The target was a HypC/HybG/HupF family hydrogenase formation chaperone from Bacillota: MCVAVPGKVIEVNPADNTCIVEVFGVTRRINTIMVGEVELGEYLIAHTGFAIEKLDLEEAMIRLKLWEEILSYADPGQVS

The starting binder was an antibody Fv, numbered sequentially along each chain: VH: QVQLQESGPGLVAPSQSLSITCTVSGFSLTEYGVNWVRQPPGKGLEWLGMISMFGSTFYNSALKSRLSISKDNSKSQVFLKMNSLHTDDTARYYCARREGAAFDYWGQGTTLTVSS VL: DIVLTQSPASLSASVGETVTITCRASGNVLNAVAWYQQKQGKSPQLLVYYASRLADGVPSRFSGSGSGTQYSLKINSLQPEDFGSYYCQHGLGLVSTFGGGTKLEIK

Backbone model:
């Protein structure tokens, strides 16, 4: 099963209905119209540049831990 | 207020092992990763590795065989171990908090000298 | 591993001048680039993160730019307190490397 990667909100632009999320060092601008207002430090799932779901902290951490493991397999020399 | 502080032995003989502790306050090791960075006298910064909030470790590939990073979340401590020291390992060793891709808070560093 | 090539290695400039330091990555780092200032005998301090975002408390005369493999730090209207060493760094995918550094000396 593919698990979507949570993005952490690092900037909020409510006037534009957008935010900036960060995923493993990469930032993306995300439209928030479908989920409403978001807060700094919140975790979102996005598709095609739109946030489609807000995650609670526990669920976000579970998904991020799984993706961190996947990253370790992409470069096994970087993981111990 | 976020603080990191390194402590280590100061002087170590060649072929011995280094153990440095980074003690953090003002944040949880379950919420942020911590990096290790060193700087030989008069030279640039060299990333050694990091331990994530989940306990996964990532290392400088050139040094990986000699490095081990671990932590104790309940003590707010991160540990760097480096084996088989040689004089080229003489440097100031820093720990730094990882925020996304960047290192936003740094300790003052601790000097290690590797000498007979 | 991604190598960061920083240039120039050293540079002298007068107060009031504008300087630019460049950082070239051996592969696309997707704007996961930060810039640090290190004054003699002190720890590095974050200036810029995500290529162009200014860290809190950093004067607006500092700016970062770039994308892909080419990144720059610009210092407008150089002040006496700006001399020291500057480093670029990438943090893509939980690993990192630093550029070789640029020593900025005041004429």
């Amino acid at each position: 099963m593919c698990v979507a990667v949570p993005g952490k909100v690092i900037e909020v632009n409510p006037a534009d209905n957008t935010c900036i999320v960060e995923v493993f060092g990469v930032t993306r601008r995300i439209n928030t119209i479908m989920v409403g207002e978001v807060e700094l430090g919140e975790y979102l799932i996005a598709h095609t540049g739109f946030a489609i779901e807000k995650l609670d902290l526990e669920e976000a951490m579970i998904r991020l831990k799984l993706w961190e493991e996947i990253l370790s397999y992409a470069d096994p020399g970087q993981v111990s | 207020q976020v603080q990191l502080q390194e402590s280590g032995p100061g002087l170590v003989a060649p072929s011995q092992s280094l153990s440095i502790t980074c003690t953090v306050s003002g944040f949880s090791l379950t919420e942020y990763g911590v990096n290790w960075v060193r700087q030989p006298p008069g030279k640039g910064l060299e990333w050694l590795g990091m331990i994530s909030m989940f306990g996964s470790t990532f290392y400088n590939s050139a040094l990986k065989s000699r490095l081990s990073i671990s932590k104790d979340n309940s003590k707010s401590q991160v540990f760097l171990k480096m084996n088989s020291l040689h004089t080229d390992d003489t440097a100031r060793y820093y720990c730094a908090r990882r925020e996304g891709a960047a290192f936003d808070y740094w300790g003052q560093g601790t000097t290690l000298t590797v000498s007979s | 591993d991604i190598v960061l090539t920083q240039s120039p290695a050293s540079l002298s400039a007068s107060v009031g001048e504008t300087v630019t330091i460049t950082c070239r990555a051996s592969g696309n780092v997707l704007n996961a680039v930060a810039w640090y200032q290190q004054k003699q005998g002190k720890s590095p301090q974050l200036l810029v993160y995500y290529a162009s975002r200014l860290a809190d408390g950093v004067p607006s005369r500092f700016s970062g730019s770039g994308s892909g493999t080419q990144y720059s730090l610009k210092i407008n209207s150089l002040q006496p307190e700006d001399f020291g060493s500057y480093y670029c760094q990438h943090g893509l995918g939980l690993v990192s490397t630093f550029g070789g550094g640029t020593k900025l000396e005041i004429k």

The site had two main parts. On a target helix, heavy-chain Phe54 lay against Met61, Leu64 and Lys65, while Glu68 met heavy-chain Ser52, Ser56 and Phe58. On the neighbouring strands and their Phe24–Gly25 loop sat the light chain and CDR-H3, with salt bridges to target Glu11 and Lys8 respectively. Every structure and binding change that follows came from a model's prediction of the interface, not from measurement.

## Mutant 1

The variant with heavy-chain p.Gly100Asp and light-chain p.Leu92Phe, set against the starting design, was a weaker predicted binder. Gly100 had grazed target Glu22, and Leu92 target Phe24 and Val26. The mutant could not be placed reliably. An aspartate near Glu22 may have been repelled, but the two edits could not be separated.

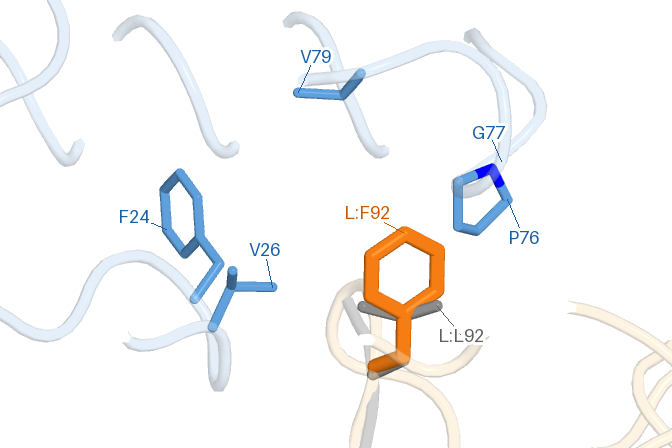
Light-chain p.Leu92Phe, with the old side chain gray, the new one orange, and target residues including Phe24 and Val26 blue. Only one of the repeated predictions is pictured each time, with dashes for its possible hydrogen bonds; the discussion ignores those that don't recur across predictions.

## Mutant 2

Introducing light-chain p.Leu30Ser was predicted to leave binding intact. In CDR-L1, leucine had rested on target Val26, which the smaller serine hardly reached. That hydrophobic contact apparently contributed little, and with nothing gained, leucine stayed.

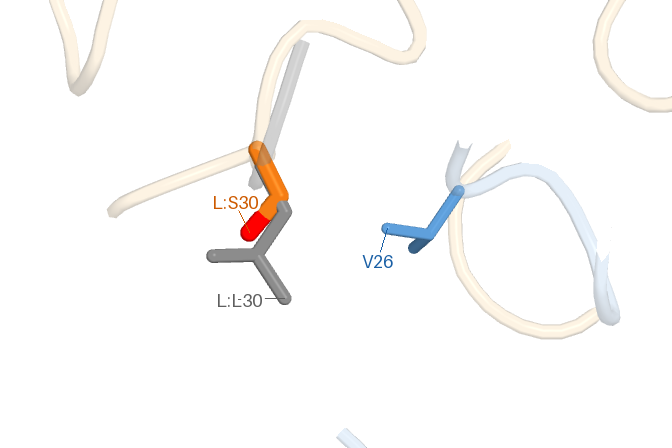
Light-chain p.Leu30Ser beside target Val26.

## Mutant 3

Following heavy-chain p.Tyr59Lys, the modelled antibody bound about as strongly as before. This CDR-H2 tyrosine had only brushed target Gln78, and lysine found no lasting partner, suggesting a peripheral position. The starting sequence remained the working design.

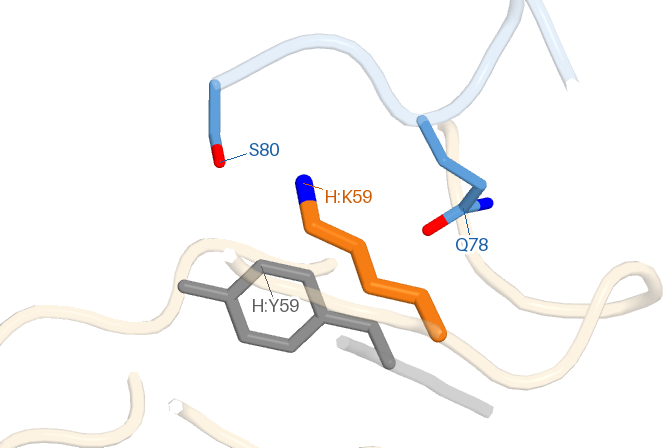
Heavy-chain p.Tyr59Lys with target Gln78 and Ser80.

## Mutant 4

The light-chain p.Leu92Arg mutant was expected to bind more avidly than the working design, and replaced it. In CDR-L3, arginine made the same glancing contact with target Phe24 and Val26 that leucine had, so the contacts did not explain the gain.

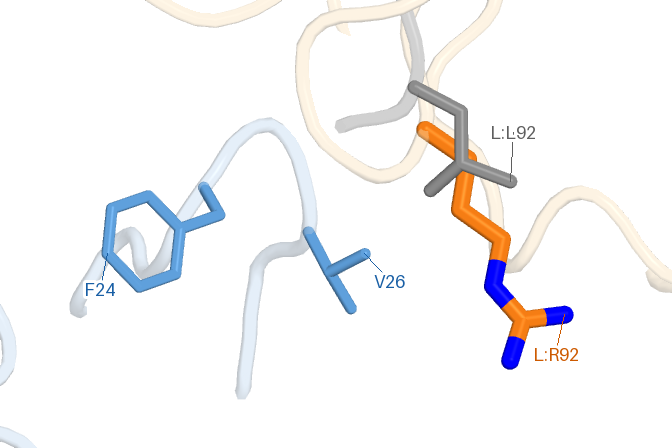
Light-chain p.Leu92Arg near target Phe24 and Val26.

## Mutant 5

Checked in silico, heavy-chain p.Phe54His looked like a large downgrade. In the working design, this CDR-H2 phenyl ring nestled against target Met61, Leu64, Lys65 and Glu68. With histidine, no dependable arrangement emerged. A smaller, more polar ring probably suited this surface less well, since even lysine and glutamate offer nonpolar stems.

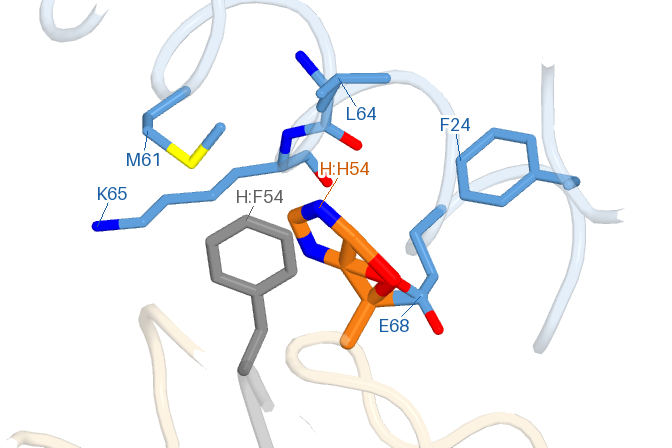
Heavy-chain p.Phe54His among target Phe24, Met61, Leu64, Lys65 and Glu68.

## Mutant 6

Here heavy-chain p.Ser52Ile sharply lowered predicted binding. The CDR-H2 serine had hydrogen-bonded to target Glu68, whereas the mutant's position was uncertain. Isoleucine is branched and nonpolar, and may have crowded the carboxylate as it approached the loop.

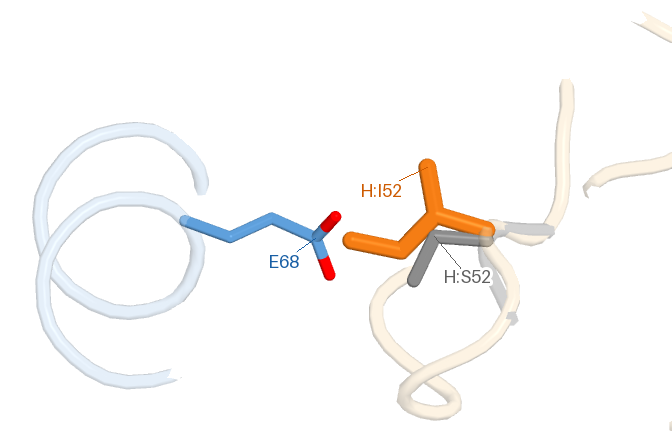
Heavy-chain p.Ser52Ile, overlaid on the earlier pose, beside target Glu68.

## Mutant 7

The variant with heavy-chain p.Phe54Gln and light-chain p.Tyr50Val, set against the working design, was a far weaker predicted binder. Phe54 had covered the target helix, and Tyr50 in CDR-L2 had spanned target Ile10, Glu22 and Thr27. The new contacts could not be established. Removing two aromatic rings plausibly cost packing on both parts of the site, in unknown shares.

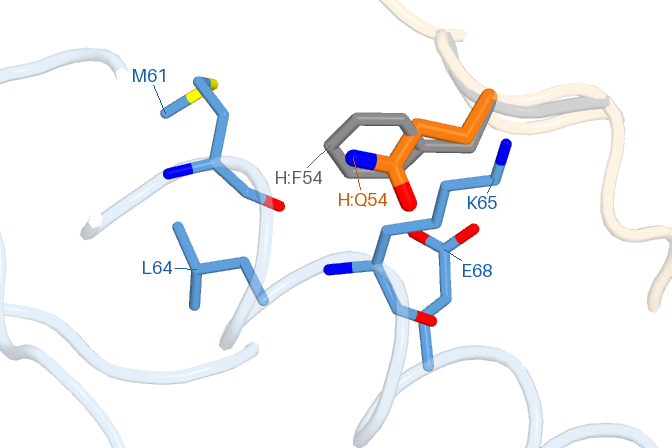
Heavy-chain p.Phe54Gln, overlaid on the earlier pose, with target Met61, Leu64, Lys65 and Glu68.

## Mutant 8

Introducing heavy-chain p.Ser52Gly was predicted to raise binding, and the edit was carried forward. Serine's hydrogen bond to target Glu68 disappeared, and glycine scarcely touched that residue. Instead, the backbone of heavy-chain Met53, Phe54 and Gly55 now hydrogen-bonded to Glu68.

Removing the side chain seemingly let the carboxylate settle into the loop, where backbone amides can cradle a negative charge. That apparently outweighed the packing lost between heavy-chain Met53 and target Met61, and between light-chain Leu94 and target Glu68.

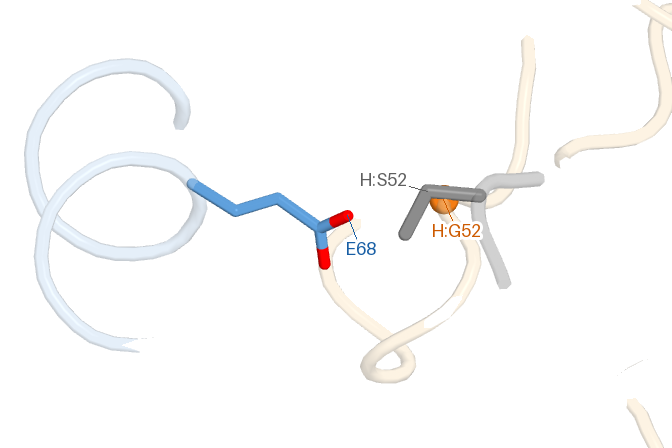
Heavy-chain p.Ser52Gly beside target Glu68.

## Mutant 9

Following light-chain p.Arg53Lys, the antibody was computed to bind about as strongly as before. Both residues formed a salt bridge from CDR-L2 to target Glu11, so either form of positive charge seemed to serve. Arginine was retained.

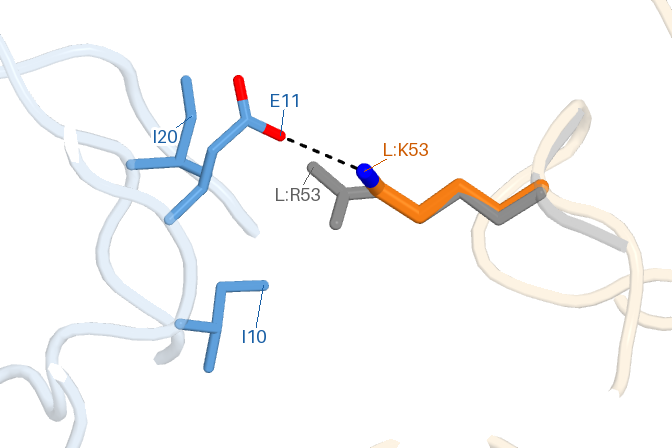
Light-chain p.Arg53Lys with target Ile10, Glu11 and Ile20.

## Mutant 10

The mutant with heavy-chain p.Phe58Leu and light-chain p.Leu94Tyr was expected to bind less avidly than the working design. In CDR-H2, Leu58 kept phenylalanine's contacts with target Leu71 and Ser72 but lost Glu68. In CDR-L3, Tyr94 still met target Phe24, adding Gly25 and a hydrogen bond to Glu22, while light-chain Arg53 gained packing against target Glu11. New contacts thus did not guarantee a better prediction, though either edit could have caused the decline.

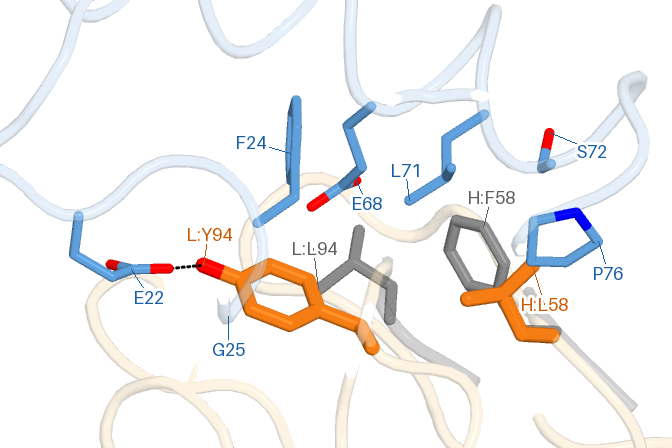
Heavy-chain p.Phe58Leu and light-chain p.Leu94Tyr with target residues including Glu22, Phe24, Glu68 and Leu71.

## Mutant 11

Checked in silico, light-chain p.Leu30Met looked like a wash and was not kept. Methionine leaned on target Val26 as leucine had, consistent with an exchange of similarly sized hydrophobic side chains.

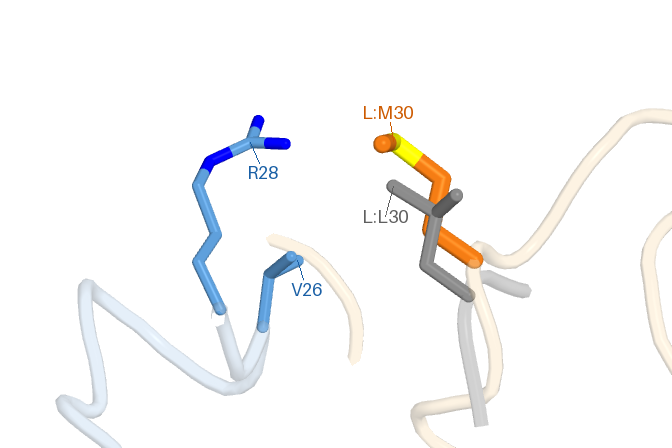
Light-chain p.Leu30Met near target Val26 and Arg28.

## Mutant 12

Here heavy-chain p.Met53Gln and light-chain p.Gly91Leu together raised predicted binding, and both entered the working design. Gln53 preserved the hydrogen bond to target Glu68, which came from the backbone. Leu91 in CDR-L3, like glycine, only skimmed target Phe24 and Gly25. Elsewhere, heavy-chain Phe58 gained contact with target Pro76, and light-chain Ala32 with target Gly25. The benefit may have come from a subtle reseating of the antibody, and neither edit could be credited alone.

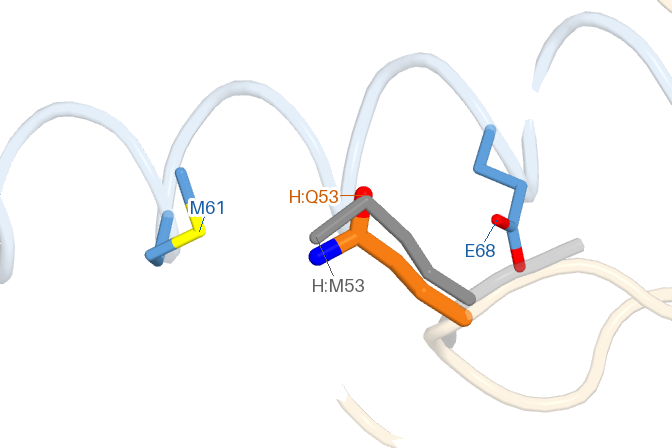
Heavy-chain p.Met53Gln with target Met61 and Glu68.

## Mutant 13

The light-chain p.Leu30Pro variant, set against the working design, was an equivalent predicted binder. Proline maintained the contact with target Val26. Heavy-chain Tyr59 and Lys64 picked up target Gln78 and Gly77 respectively, and light-chain Tyr50 gained a hydrogen bond to target Glu22. Meanwhile, target Pro76 lost heavy-chain Phe58 and light-chain Val95. These shifts perhaps cancelled, and leucine stayed.

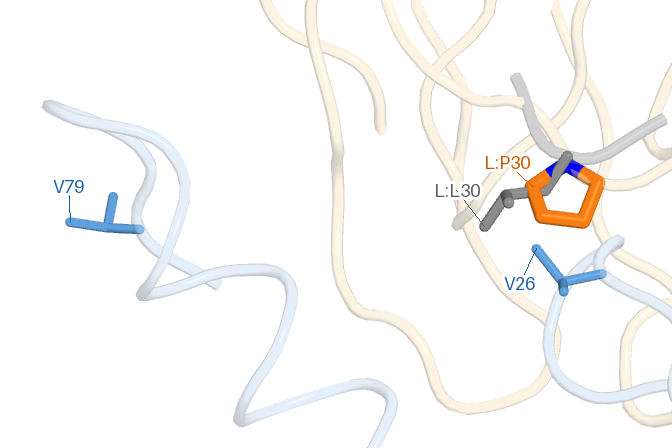
Light-chain p.Leu30Pro near target Val26 and Val79.

## Mutant 14

Introducing heavy-chain p.Ala101Gly and light-chain p.Leu94Arg was predicted to lower binding greatly. Ala101 in CDR-H3 had sat against target Gly25, and Leu94 against target Phe24. The mutant gave no trustworthy complex. Losing a methyl group, placing a charge against a hydrophobic ring, or both may have loosened the hold on this target loop.

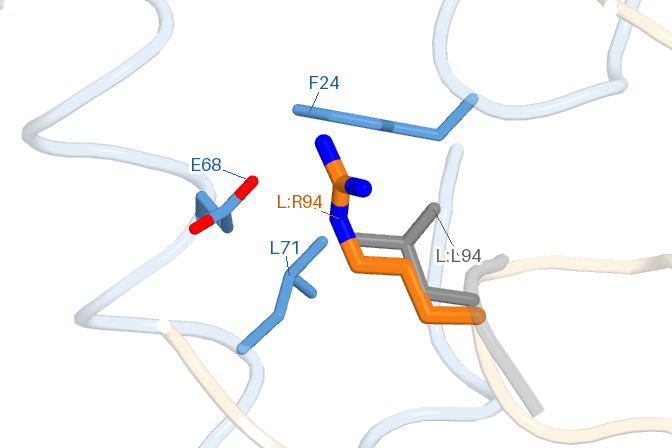
Light-chain p.Leu94Arg, overlaid on the earlier pose, with target Phe24, Glu68 and Leu71.

## Mutant 15

Following heavy-chain p.Phe54Ile and light-chain p.Leu94Tyr, the modelled antibody bound far more weakly. Phe54 had engaged the target helix and Leu94 target Phe24, but their replacements could not be located with confidence. Isoleucine is hydrophobic yet lacks a flat ring, which may have mattered. However, Tyr94 had also appeared in an earlier weaker pair, so the cause stayed open.

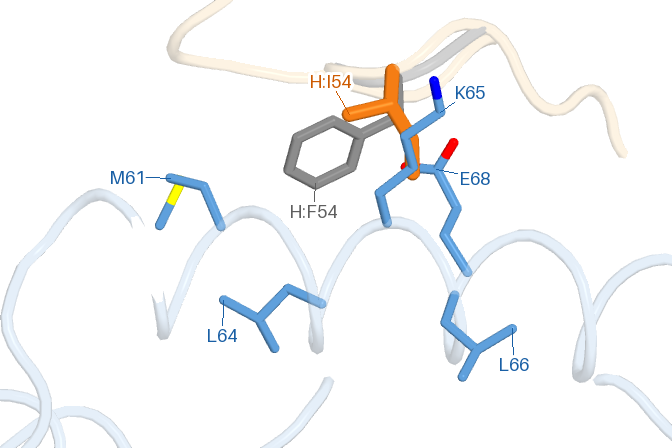
Heavy-chain p.Phe54Ile, overlaid on the earlier pose, with target residues including Met61, Leu64, Lys65 and Glu68.

## Mutant 16

The heavy-chain p.Phe54Tyr mutant was expected to bind far less avidly than the working design. Tyrosine still lay against target Met61, Leu64 and Glu68, and reached Phe24, but it lost Lys65 and the backbone hydrogen bond to Glu68. Accommodating the extra hydroxyl probably displaced the ring and its backbone. As with histidine, being aromatic was not enough.

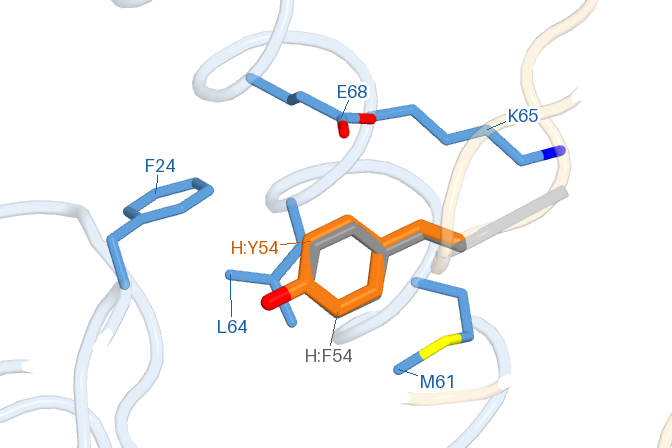
Heavy-chain p.Phe54Tyr, with the old binder overlaid on the new pose, among target Phe24, Met61, Leu64, Lys65 and Glu68.

## Mutant 17

Checked in silico, heavy-chain p.Gly52Asn looked like a major downgrade. Where glycine had made little contact, asparagine hydrogen-bonded to target Glu68, and light-chain Leu94 gained packing against target Glu68 and Leu71. But the backbone bonds from heavy-chain Gln53, Phe54 and Gly55 to Glu68 vanished. Taken with serine and isoleucine, this suggested that a side chain here obstructed a better arrangement, even when it offered a bond of its own.

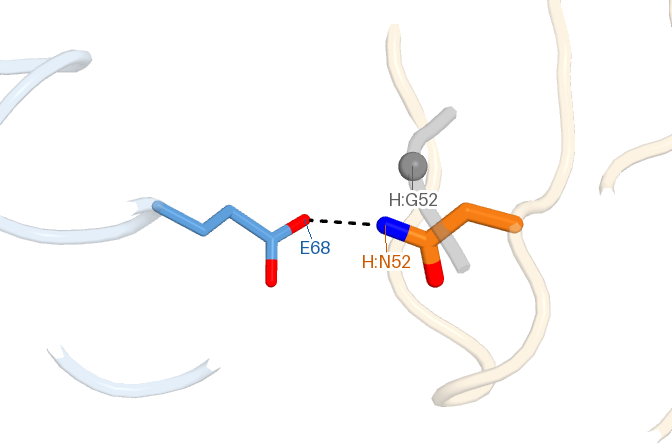
Heavy-chain p.Gly52Asn beside target Glu68.

## The final design and the site

The best design overall was mutant 12: VH: QVQLQESGPGLVAPSQSLSITCTVSGFSLTEYGVNWVRQPPGKGLEWLGMIGQFGSTFYNSALKSRLSISKDNSKSQVFLKMNSLHTDDTARYYCARREGAAFDYWGQGTTLTVSS VL: DIVLTQSPASLSASVGETVTITCRASGNVLNAVAWYQQKQGKSPQLLVYYASRLADGVPSRFSGSGSGTQYSLKINSLQPEDFGSYYCQHLRGLVSTFGGGTKLEIK

It carried heavy-chain p.Ser52Gly and p.Met53Gln with light-chain p.Gly91Leu and p.Leu92Arg. Its predicted binding was far better than at the start, and its interface was confidently modelled. In this complex, light-chain Arg92 hydrogen-bonded to the backbone of target Gly77 and Val79, a possible reason for its earlier benefit.

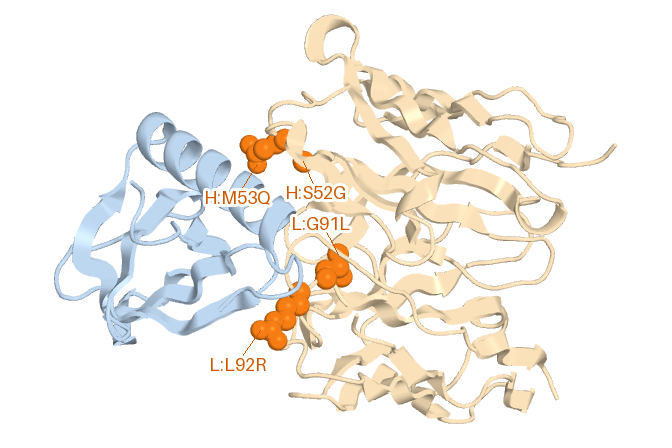
The whole final complex, with the target pale blue, the binder pale orange, and side chains that differ from the start as orange spheres.

So what did this target want? On its helix, the predictions favored a CDR-H2 backbone wrapped around Glu68, with glycine at heavy-chain 52 leaving room and heavy-chain Ser56 adding a side-chain hydrogen bond. They favored phenylalanine at heavy-chain 54 against target Met61, Leu64 and Lys65, and arginine over leucine at light-chain 92.

The favored design also kept heavy-chain Phe58 on the helix, light-chain Tyr50 on the strands, and heavy-chain Ala101 and light-chain Leu94 on the Phe24–Gly25 loop, although these were only ever edited alongside another position. Light-chain Gly93 bonded backbone to backbone with target Phe24, and heavy-chain Glu99 paired with target Lys8, both untested. Light-chain 53 accepted arginine or lysine opposite target Glu11, while light-chain 30 and heavy-chain 59 tolerated the changes tried.

What the predictions most clearly disfavored was bulk at heavy-chain 52 and a more polar ring at heavy-chain 54, even when the newcomer made fresh contacts.